Side-chain replacements in a nanobody against a Nudix hydrolase domain-containing protein

The target, a Nudix hydrolase domain-containing protein: MTLEQAGNVVRAVVVYDGRVLLVPDGDGWGLPAGTPEPAETAQATAARIVYEATGYLVDGTEPLEPGEAAGETAVVCRLLSESPSSGGRLTPDQLRWTPMEETTGTPLPAPVRTYLQGHTPV

The starting nanobody, numbered sequentially along the chain: EVQLVESGGGVVQPGGSLRLSCAASGFTISEDPMYWYRQAAGIERELIATILNSGLTLYVDSVKGRFTISRDNSENTMYLQMNSLRAEDTGLYYCARFRYDDEGKKYWGQGTLVTVSS

Predicted structure:
């Protein structure tokens, strides 16, 4: 039940080499986000939204424990493809691989901030 | 309880085709994302294709346009149709299933060998 939370919004926390993938969000940067399709698990939603936006294939591994923000689910994703597949909606200059420690100015859900603070890159 | 059994591998000439099968038991194949990986000698397994529980199919560029992932829910089986095969497609092909309520573990089959050679 908790691992398949199909709330209104899924956010993908794509991590690679100590960095997290950010995309345009309003006037700034944020996590790739989208809503589940019918019967879609949170892990599958995260993989789909990342693929559709960026062309990267990811493995949706760990949904984070929900915080106070009901209706949102953050899914930790591991990057699986070395380069993006063609056809992603965003152009390369709209993708940022930001060091986890440098995300303090990015509006991130509290469970995501806790995850990033606890997972210092090695 | 969960088992994945790949089949359909073999030896084929460049430009040829093969169809791989992944028979699943212990879970309903349409409820989870399912994956095809391949492993060339001396290399880590690499993801090549995904079918999401919604039926959406995703591919890496090296196989896009040549490989097609599908499933038959009534037979609880996933397929990989491989066309226009190349020597670099040679390797051991695994299907995989991911399920977080099993502590995030990915379940693998035993693999089926595909050899593309003249």
């Amino acid at each position: 039940m908790t691992l398949e939370q199909a709330g209104n919004v899924v956010r993908a926390v794509v991590v690679y080499d100590g960095r997290v993938l950010l995309v345009p969000d309003g006037d700034g940067w944020g996590l790739p986000a989208g809503t589940p399709e019918p019967a879609e698990t949170a892990q599958a939603t995260a993989a789909r939204i990342v693929y559709e936006a960026t062309g990267y294939l990811v493995d949706g591994t760990e949904p984070l424990e929900p915080g106070e923000a009901a209706g949102e689910t953050a899914v930790v994703c591991r990057l699986l493809s070395e380069s993006p597949s063609s056809g992603g909606r965003l152009t390369p200059d709209q993708l940022r691989w930001t060091p986890m420690e440098e995300t303090t100015g990015t509006p991130l859900p509290a469970p995501v901030r806790t995850y990033l603070q606890g997972h210092t890159p090695v | 309880e969960v088992q994945l059994v790949e089949s359909g591998g073999g030896v084929v000439q460049p430009g040829g085709s093969l169809r791989l099968s992944c028979a699943a038991s212990g879970f309903t194949i349409s409820e989870d994302p399912m994956y095809w990986y391949r492993q060339a000698a001396g290399i880590e397994r690499e993801l090549i294709a995904t079918i999401l529980n919604s039926g959406l199919t995703l591919y890496v560029d090296s196989v896009k346009g040549r490989f097609t992932i599908s499933r038959d829910n009534s037979e609880n089986t996933m397929y990989l149709q491989m066309n226009s095969l190349r020597a670099e497609d040679t390797g051991l092909y695994y299907c995989a299933r991911f399920r977080y309520d099993d502590e995030g573990k990915k379940y693998w089959g035993q693999g089926t060998l595909v050899t593309v050679s003249s």

All structures and outcomes described here came from computed predictions of the interface, and none was measured.

The first variant combined N53F in the binder's CDR2 loop with D101S in CDR3. N53 had only grazed target T41 and A44, and D101 had no consistent partner. The variant ranked lower than the starting design. It could not be placed confidently on the target, so its new contacts were unknown, and neither replacement could be singled out.

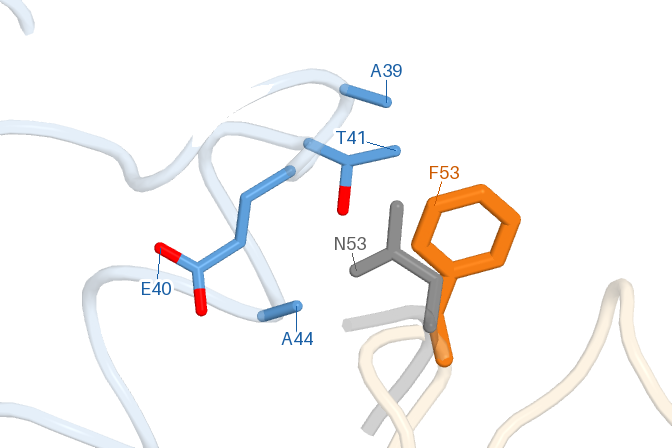
N53F near target A39, E40, T41 and A44, with the old side chain in gray, the new one in orange and target residues in blue. Each close-up shows one of several predicted models, with close polar atoms joined by dashes; the text counts only contacts that most of the models share.

The next variant paired N53Y, at the same lightly touching position, with Y100F in CDR3, where the tyrosine had rested against target T61. Computed binding went down, and no reliable pose emerged. Either the added bulk at 53 or the missing hydroxyl at 100 could have been responsible.

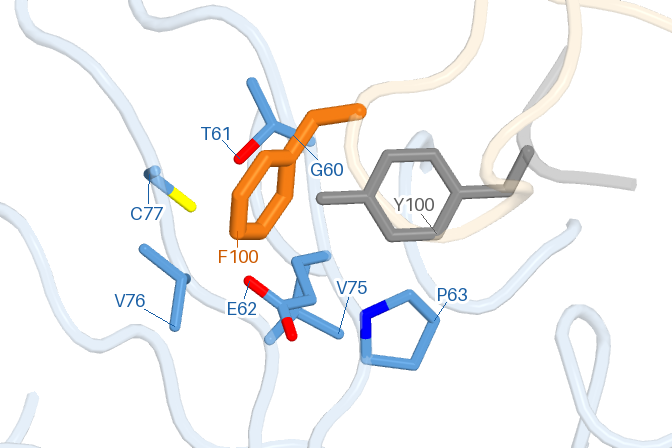
Y100F laid onto the earlier design's pose, with target residues including G60, T61, E62 and P63.

Y35W in CDR1 came together with L56V in CDR2. Y35 had formed a hydrogen bond to target D59, while L56 had leaned on target R48. This variant was a poorer predicted binder than the start, and its placement was uncertain. Tryptophan lacks tyrosine's hydroxyl and valine has less reach than leucine, so either contact may have suffered.

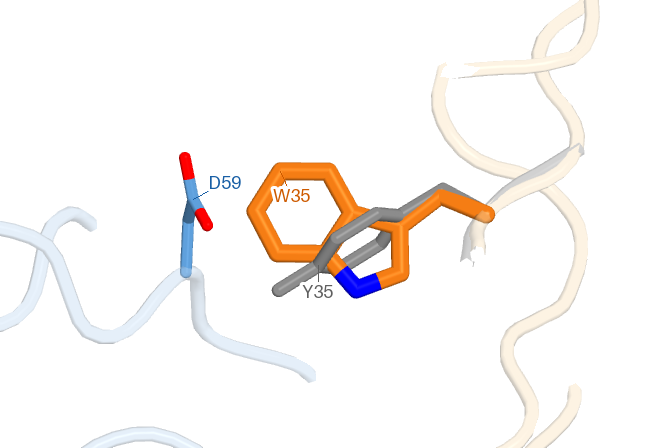
Y35W overlaid on the earlier design's pose, beside target D59.

L58Y changed a CDR2 leucine that had nestled against target Y51 and L57. The variant underperformed in silico. No dependable complex was modelled, but a larger ring with a polar tip plausibly fitted this hydrophobic patch less well than leucine did.

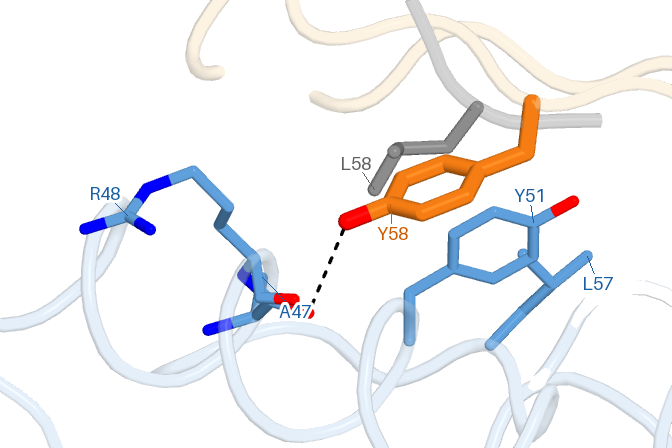
L58Y with target A47, R48, Y51 and L57.

Y59H in CDR2 was then combined with D101A. Binder Y59 had made a hydrogen bond through its backbone to target S85, whereas D101 had made no lasting contact. The pair was inferior by the score and gave no trustworthy pose. The old contacts did not explain this, since histidine keeps the same backbone.

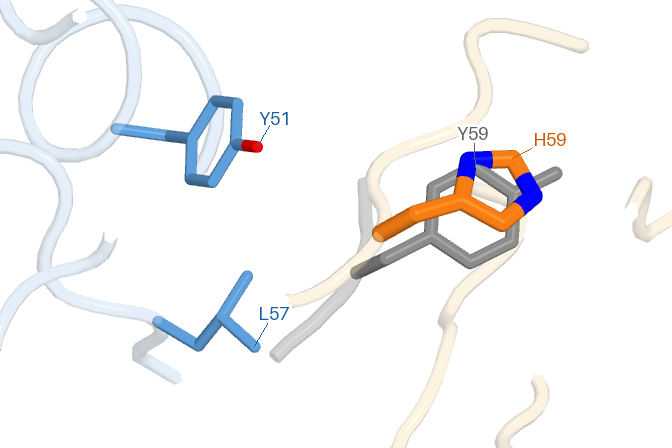
Y59H beside target Y51 and L57.

N53Y was next tried alone, replacing the asparagine that had brushed target T41 and A44. It ranked lower than the start, with no clear placement. This replacement was therefore enough to cause a predicted loss, perhaps because a ring was too large for the site, and the earlier pairing could not be held against Y100F.

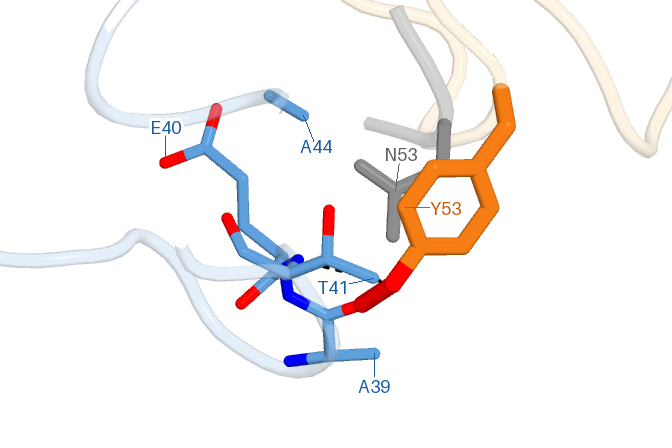
N53Y with target A39, E40, T41 and A44.

Another variant joined D32Y in CDR1 to L52I in CDR2. D32 had no regular partner, but L52 had lain against A44, A47 and R48 on a target helix. Computed binding went down and the pose became uncertain. Isoleucine branches closer to the backbone than leucine and may have met the helix awkwardly, although the new tyrosine could equally have been the cause.

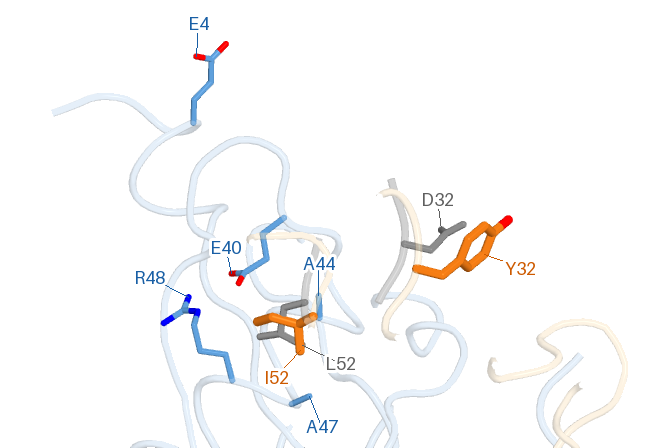
L52I and D32Y with target E4, E40, A44, A47 and R48.

Y59F was paired with F98L in CDR3. Y59 had supplied the backbone hydrogen bond to target S85, and F98 had only skimmed target D59. The variant ranked about level with the start, which remained the best design so far. Binder F59 made backbone hydrogen bonds to target Y51 and S85, and L98 met target L80, while Y100 lost its contact with target T61. These gains and losses may have cancelled.

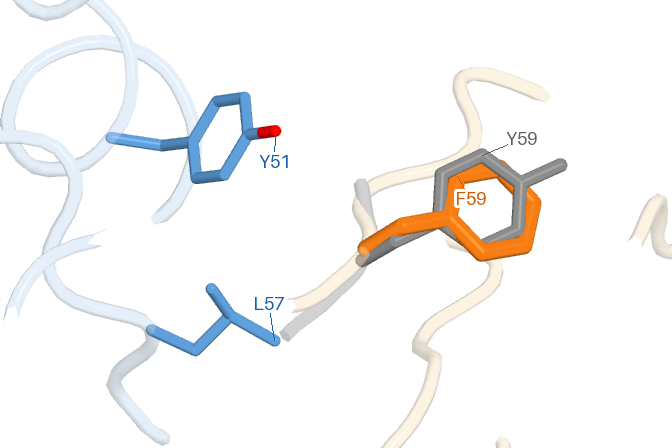
Y59F beside target Y51 and L57.

Y59I alone changed the same binder tyrosine, with its backbone link to target S85. The result was a poorer predicted binder that could not be positioned reliably. The side chain evidently mattered even though the contact used the backbone, possibly because it influenced the local shape of the chain.

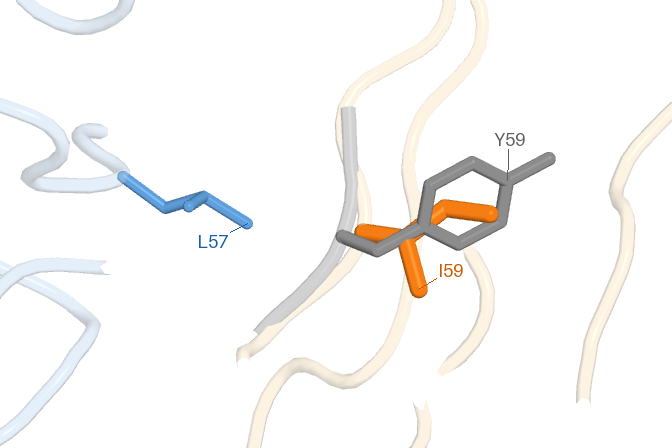
Y59I superimposed on the earlier design's pose, near target L57.

P33D in CDR1 was combined with Y100M. P33 had made no sustained contact, and Y100 had rested on target T61. Computed binding went up sharply, and this became the best design so far, with both replacements carried forward. D33 sat against target A44, M100 reached target T61 and E62, and binder N53 gained a hydrogen bond to the backbone of target T41. Removing a rigid proline may have let the loops settle, or the flexible methionine may have improved the fit, but their effects were not separated.

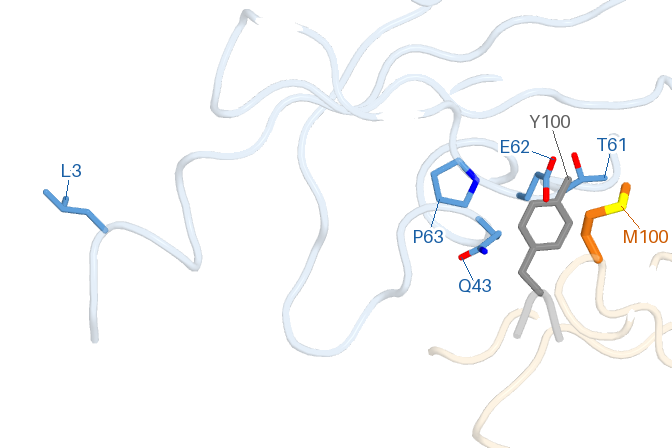
Y100M with target L3, Q43, T61, E62 and P63.

On this new background, N53R was tried with L56D. N53 now lay against target T41 and formed hydrogen bonds to the backbone of target A39 and T41, while L56 still leaned on target R48. The variant ranked far lower and had no credible pose. Arginine was probably too long to reproduce asparagine's bonds. Aspartate might have paired with R48 by charge, but it also removed the nonpolar surface that leucine had offered.

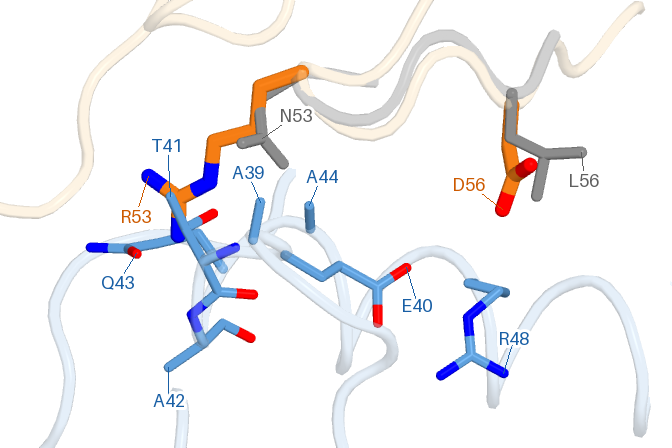
N53R and L56D laid onto the earlier design's pose, with target residues including A39, T41, A44 and R48.

N53Y was then revisited, this time replacing an asparagine bonded to the backbone of target A39 and T41. It underperformed the best design so far by a wide margin in silico, and its placement was unresolved. The loss was larger than on the starting design, which suggested that the small amide had become more valuable once it made those hydrogen bonds.

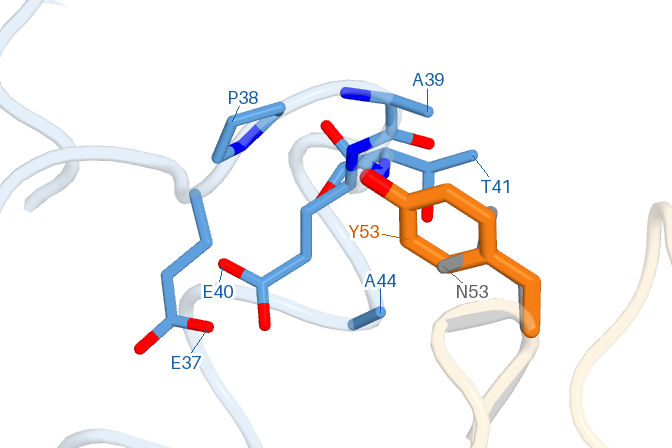
N53Y overlaid on the earlier design's pose, with target residues including A39, E40, T41 and A44.

L52Y replaced the binder leucine lying against A44 and R48 of the target helix. This variant was far inferior by the score. No firm pose was available to inspect, but the close approach to a small alanine may have left little room for an aromatic ring.

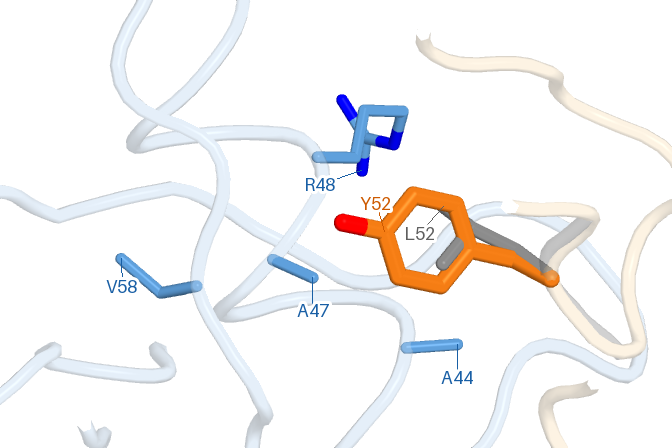
L52Y superimposed on the earlier design's pose, with target A44, A47, R48 and V58.

L52M exchanged the same leucine, in contact with target A44 and R48, for an unbranched hydrophobic residue. Computed binding went down steeply, again without a dependable pose. Since methionine is similar in size, the site seemed to favor leucine's particular shape, a reading also consistent with the isoleucine and tyrosine variants.

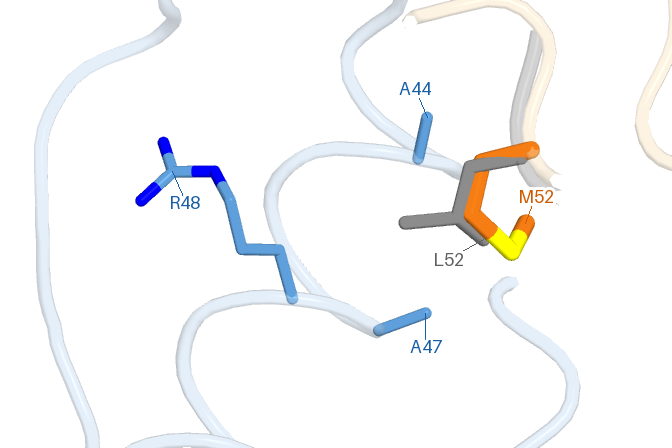
L52M laid onto the earlier design's pose, with target A44, A47 and R48.

T50M in CDR2 came with M100Y, which restored the starting tyrosine. T50 had scarcely reached target L57, and M100 had lain across target T61 and E62. The variant outperformed the best design so far in silico and took its place, so both replacements were kept. M50 packed against target L57, and Y100 spread over target Q43, T61, E62 and P63. The longer side chain at 50 may have filled a hydrophobic gap, though the ring's broad contact could also have helped. Methionine at 100 was evidently not essential.

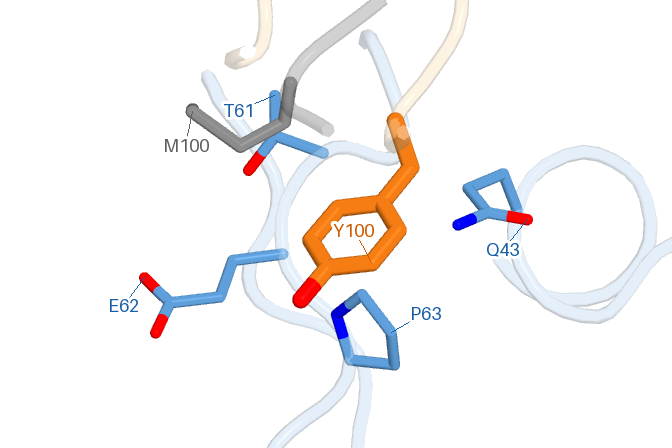
M100Y with target Q43, T61, E62 and P63.

Y59D was next paired with F98Y. Binder Y59 had kept its backbone bond to target S85, and F98 by now rested on target D59 and T61. Computed binding was essentially unchanged, and neither replacement was kept. Y98 made the same contacts as phenylalanine. The binder's new aspartate retained the S85 bond and added one to target Y51, while binder K64 switched its hydrogen bond from the backbone of target S86 to target Y51. The rearranged bonds seemed an even trade, and position 59 did not strictly need a ring.

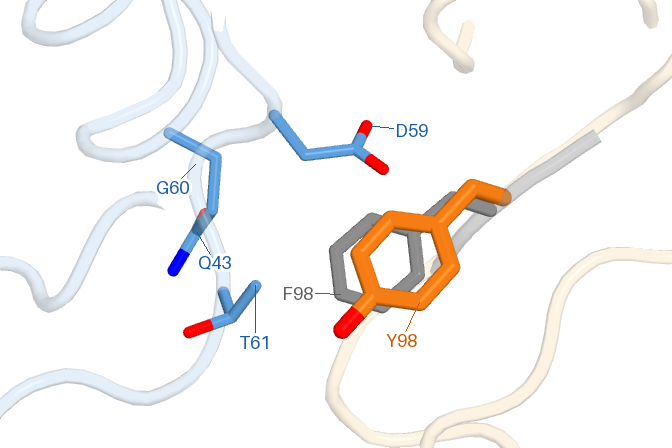
F98Y with target Q43, D59, G60 and T61.

F98R alone replaced the phenylalanine resting on target D59 and T61. It gave a better predicted binder and was carried forward. R98 formed a salt bridge with target D59, made a hydrogen bond to the backbone of target G60 and lay against target Q43, although Y100 lost touch with target P63. Arginine's positive charge and hydrogen-bond donors probably suited this acidic site in a way that phenylalanine, leucine and tyrosine could not.

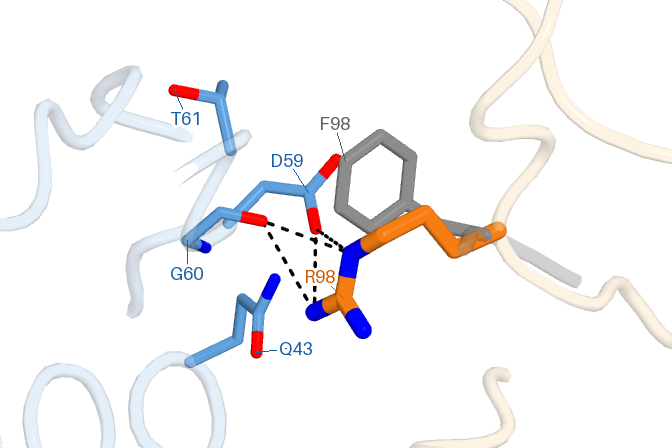
F98R with target Q43, D59, G60 and T61.

M50T was combined with G104L in CDR3. M50 had packed against target L57, and G104 had been in marginal contact with target R78. The variant ranked far lower than the best design so far. T50 only grazed target L57, and L104 found no stable partner. The result fitted a useful role for methionine at 50, but losing a flexible glycine could also have strained CDR3.

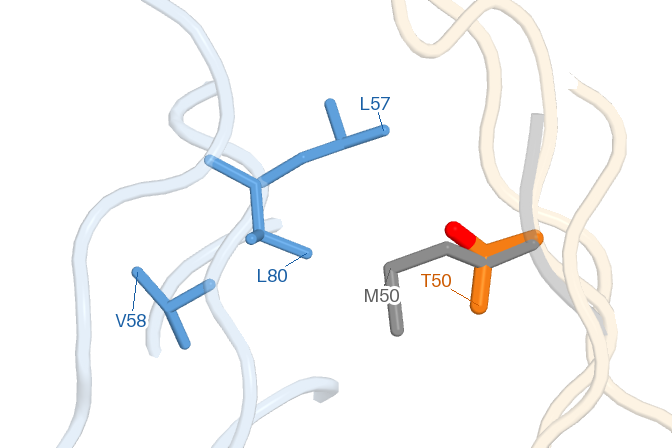
M50T with target L57, V58 and L80.

The best design overall was the F98R variant, which differed from the start by P33D, T50M and F98R. It ranked far higher than the start, and its interface was predicted with confidence.

Its sequence: EVQLVESGGGVVQPGGSLRLSCAASGFTISEDDMYWYRQAAGIERELIAMILNSGLTLYVDSVKGRFTISRDNSENTMYLQMNSLRAEDTGLYYCARRRYDDEGKKYWGQGTLVTVSS

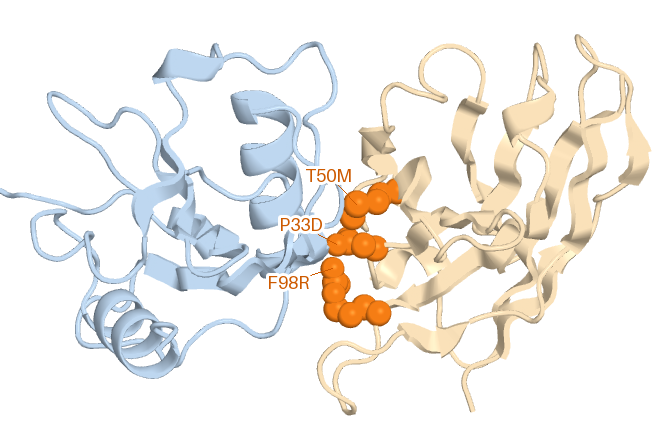
The whole final complex, with the target in pale blue, the binder in pale orange and the side chains from P33D, T50M and F98R as orange spheres.

Against this target, the predictions favored a closely fitted hydrophobic surface centered on CDR2. Binder L52, L56 and L58 covered the target helix from A44 to Y51, while M50, L58 and framework L47 gathered around target L57. Single replacements supported leucine at 52 and 58. The case for L56 and M50, and for D33 against target A44, rested on paired changes.

Around that surface, the predictions favored polar groups matched to specific partners. Binder N53 offered a small amide to the backbone of target A39 and T41. Target D59 received a hydrogen bond from binder Y35 and salt bridges from R98 and K106, with the arginine's benefit shown by a single replacement. Target R78, which initially lay near the like-charged K106, ended up paired with binder E103. A large side chain at binder position 100 covered the area around target E62, and binder Y59, D61 and K64 held the target loop at S85 and S86.

The replacements to avoid, by these predictions, were bulky residues at binder position 53, tyrosine or methionine at 52, tyrosine at 58 and isoleucine at 59. The favored binder kept its fitted leucines and its asparagine, reached target L57 with a long nonpolar side chain, and presented positive charge to target D59.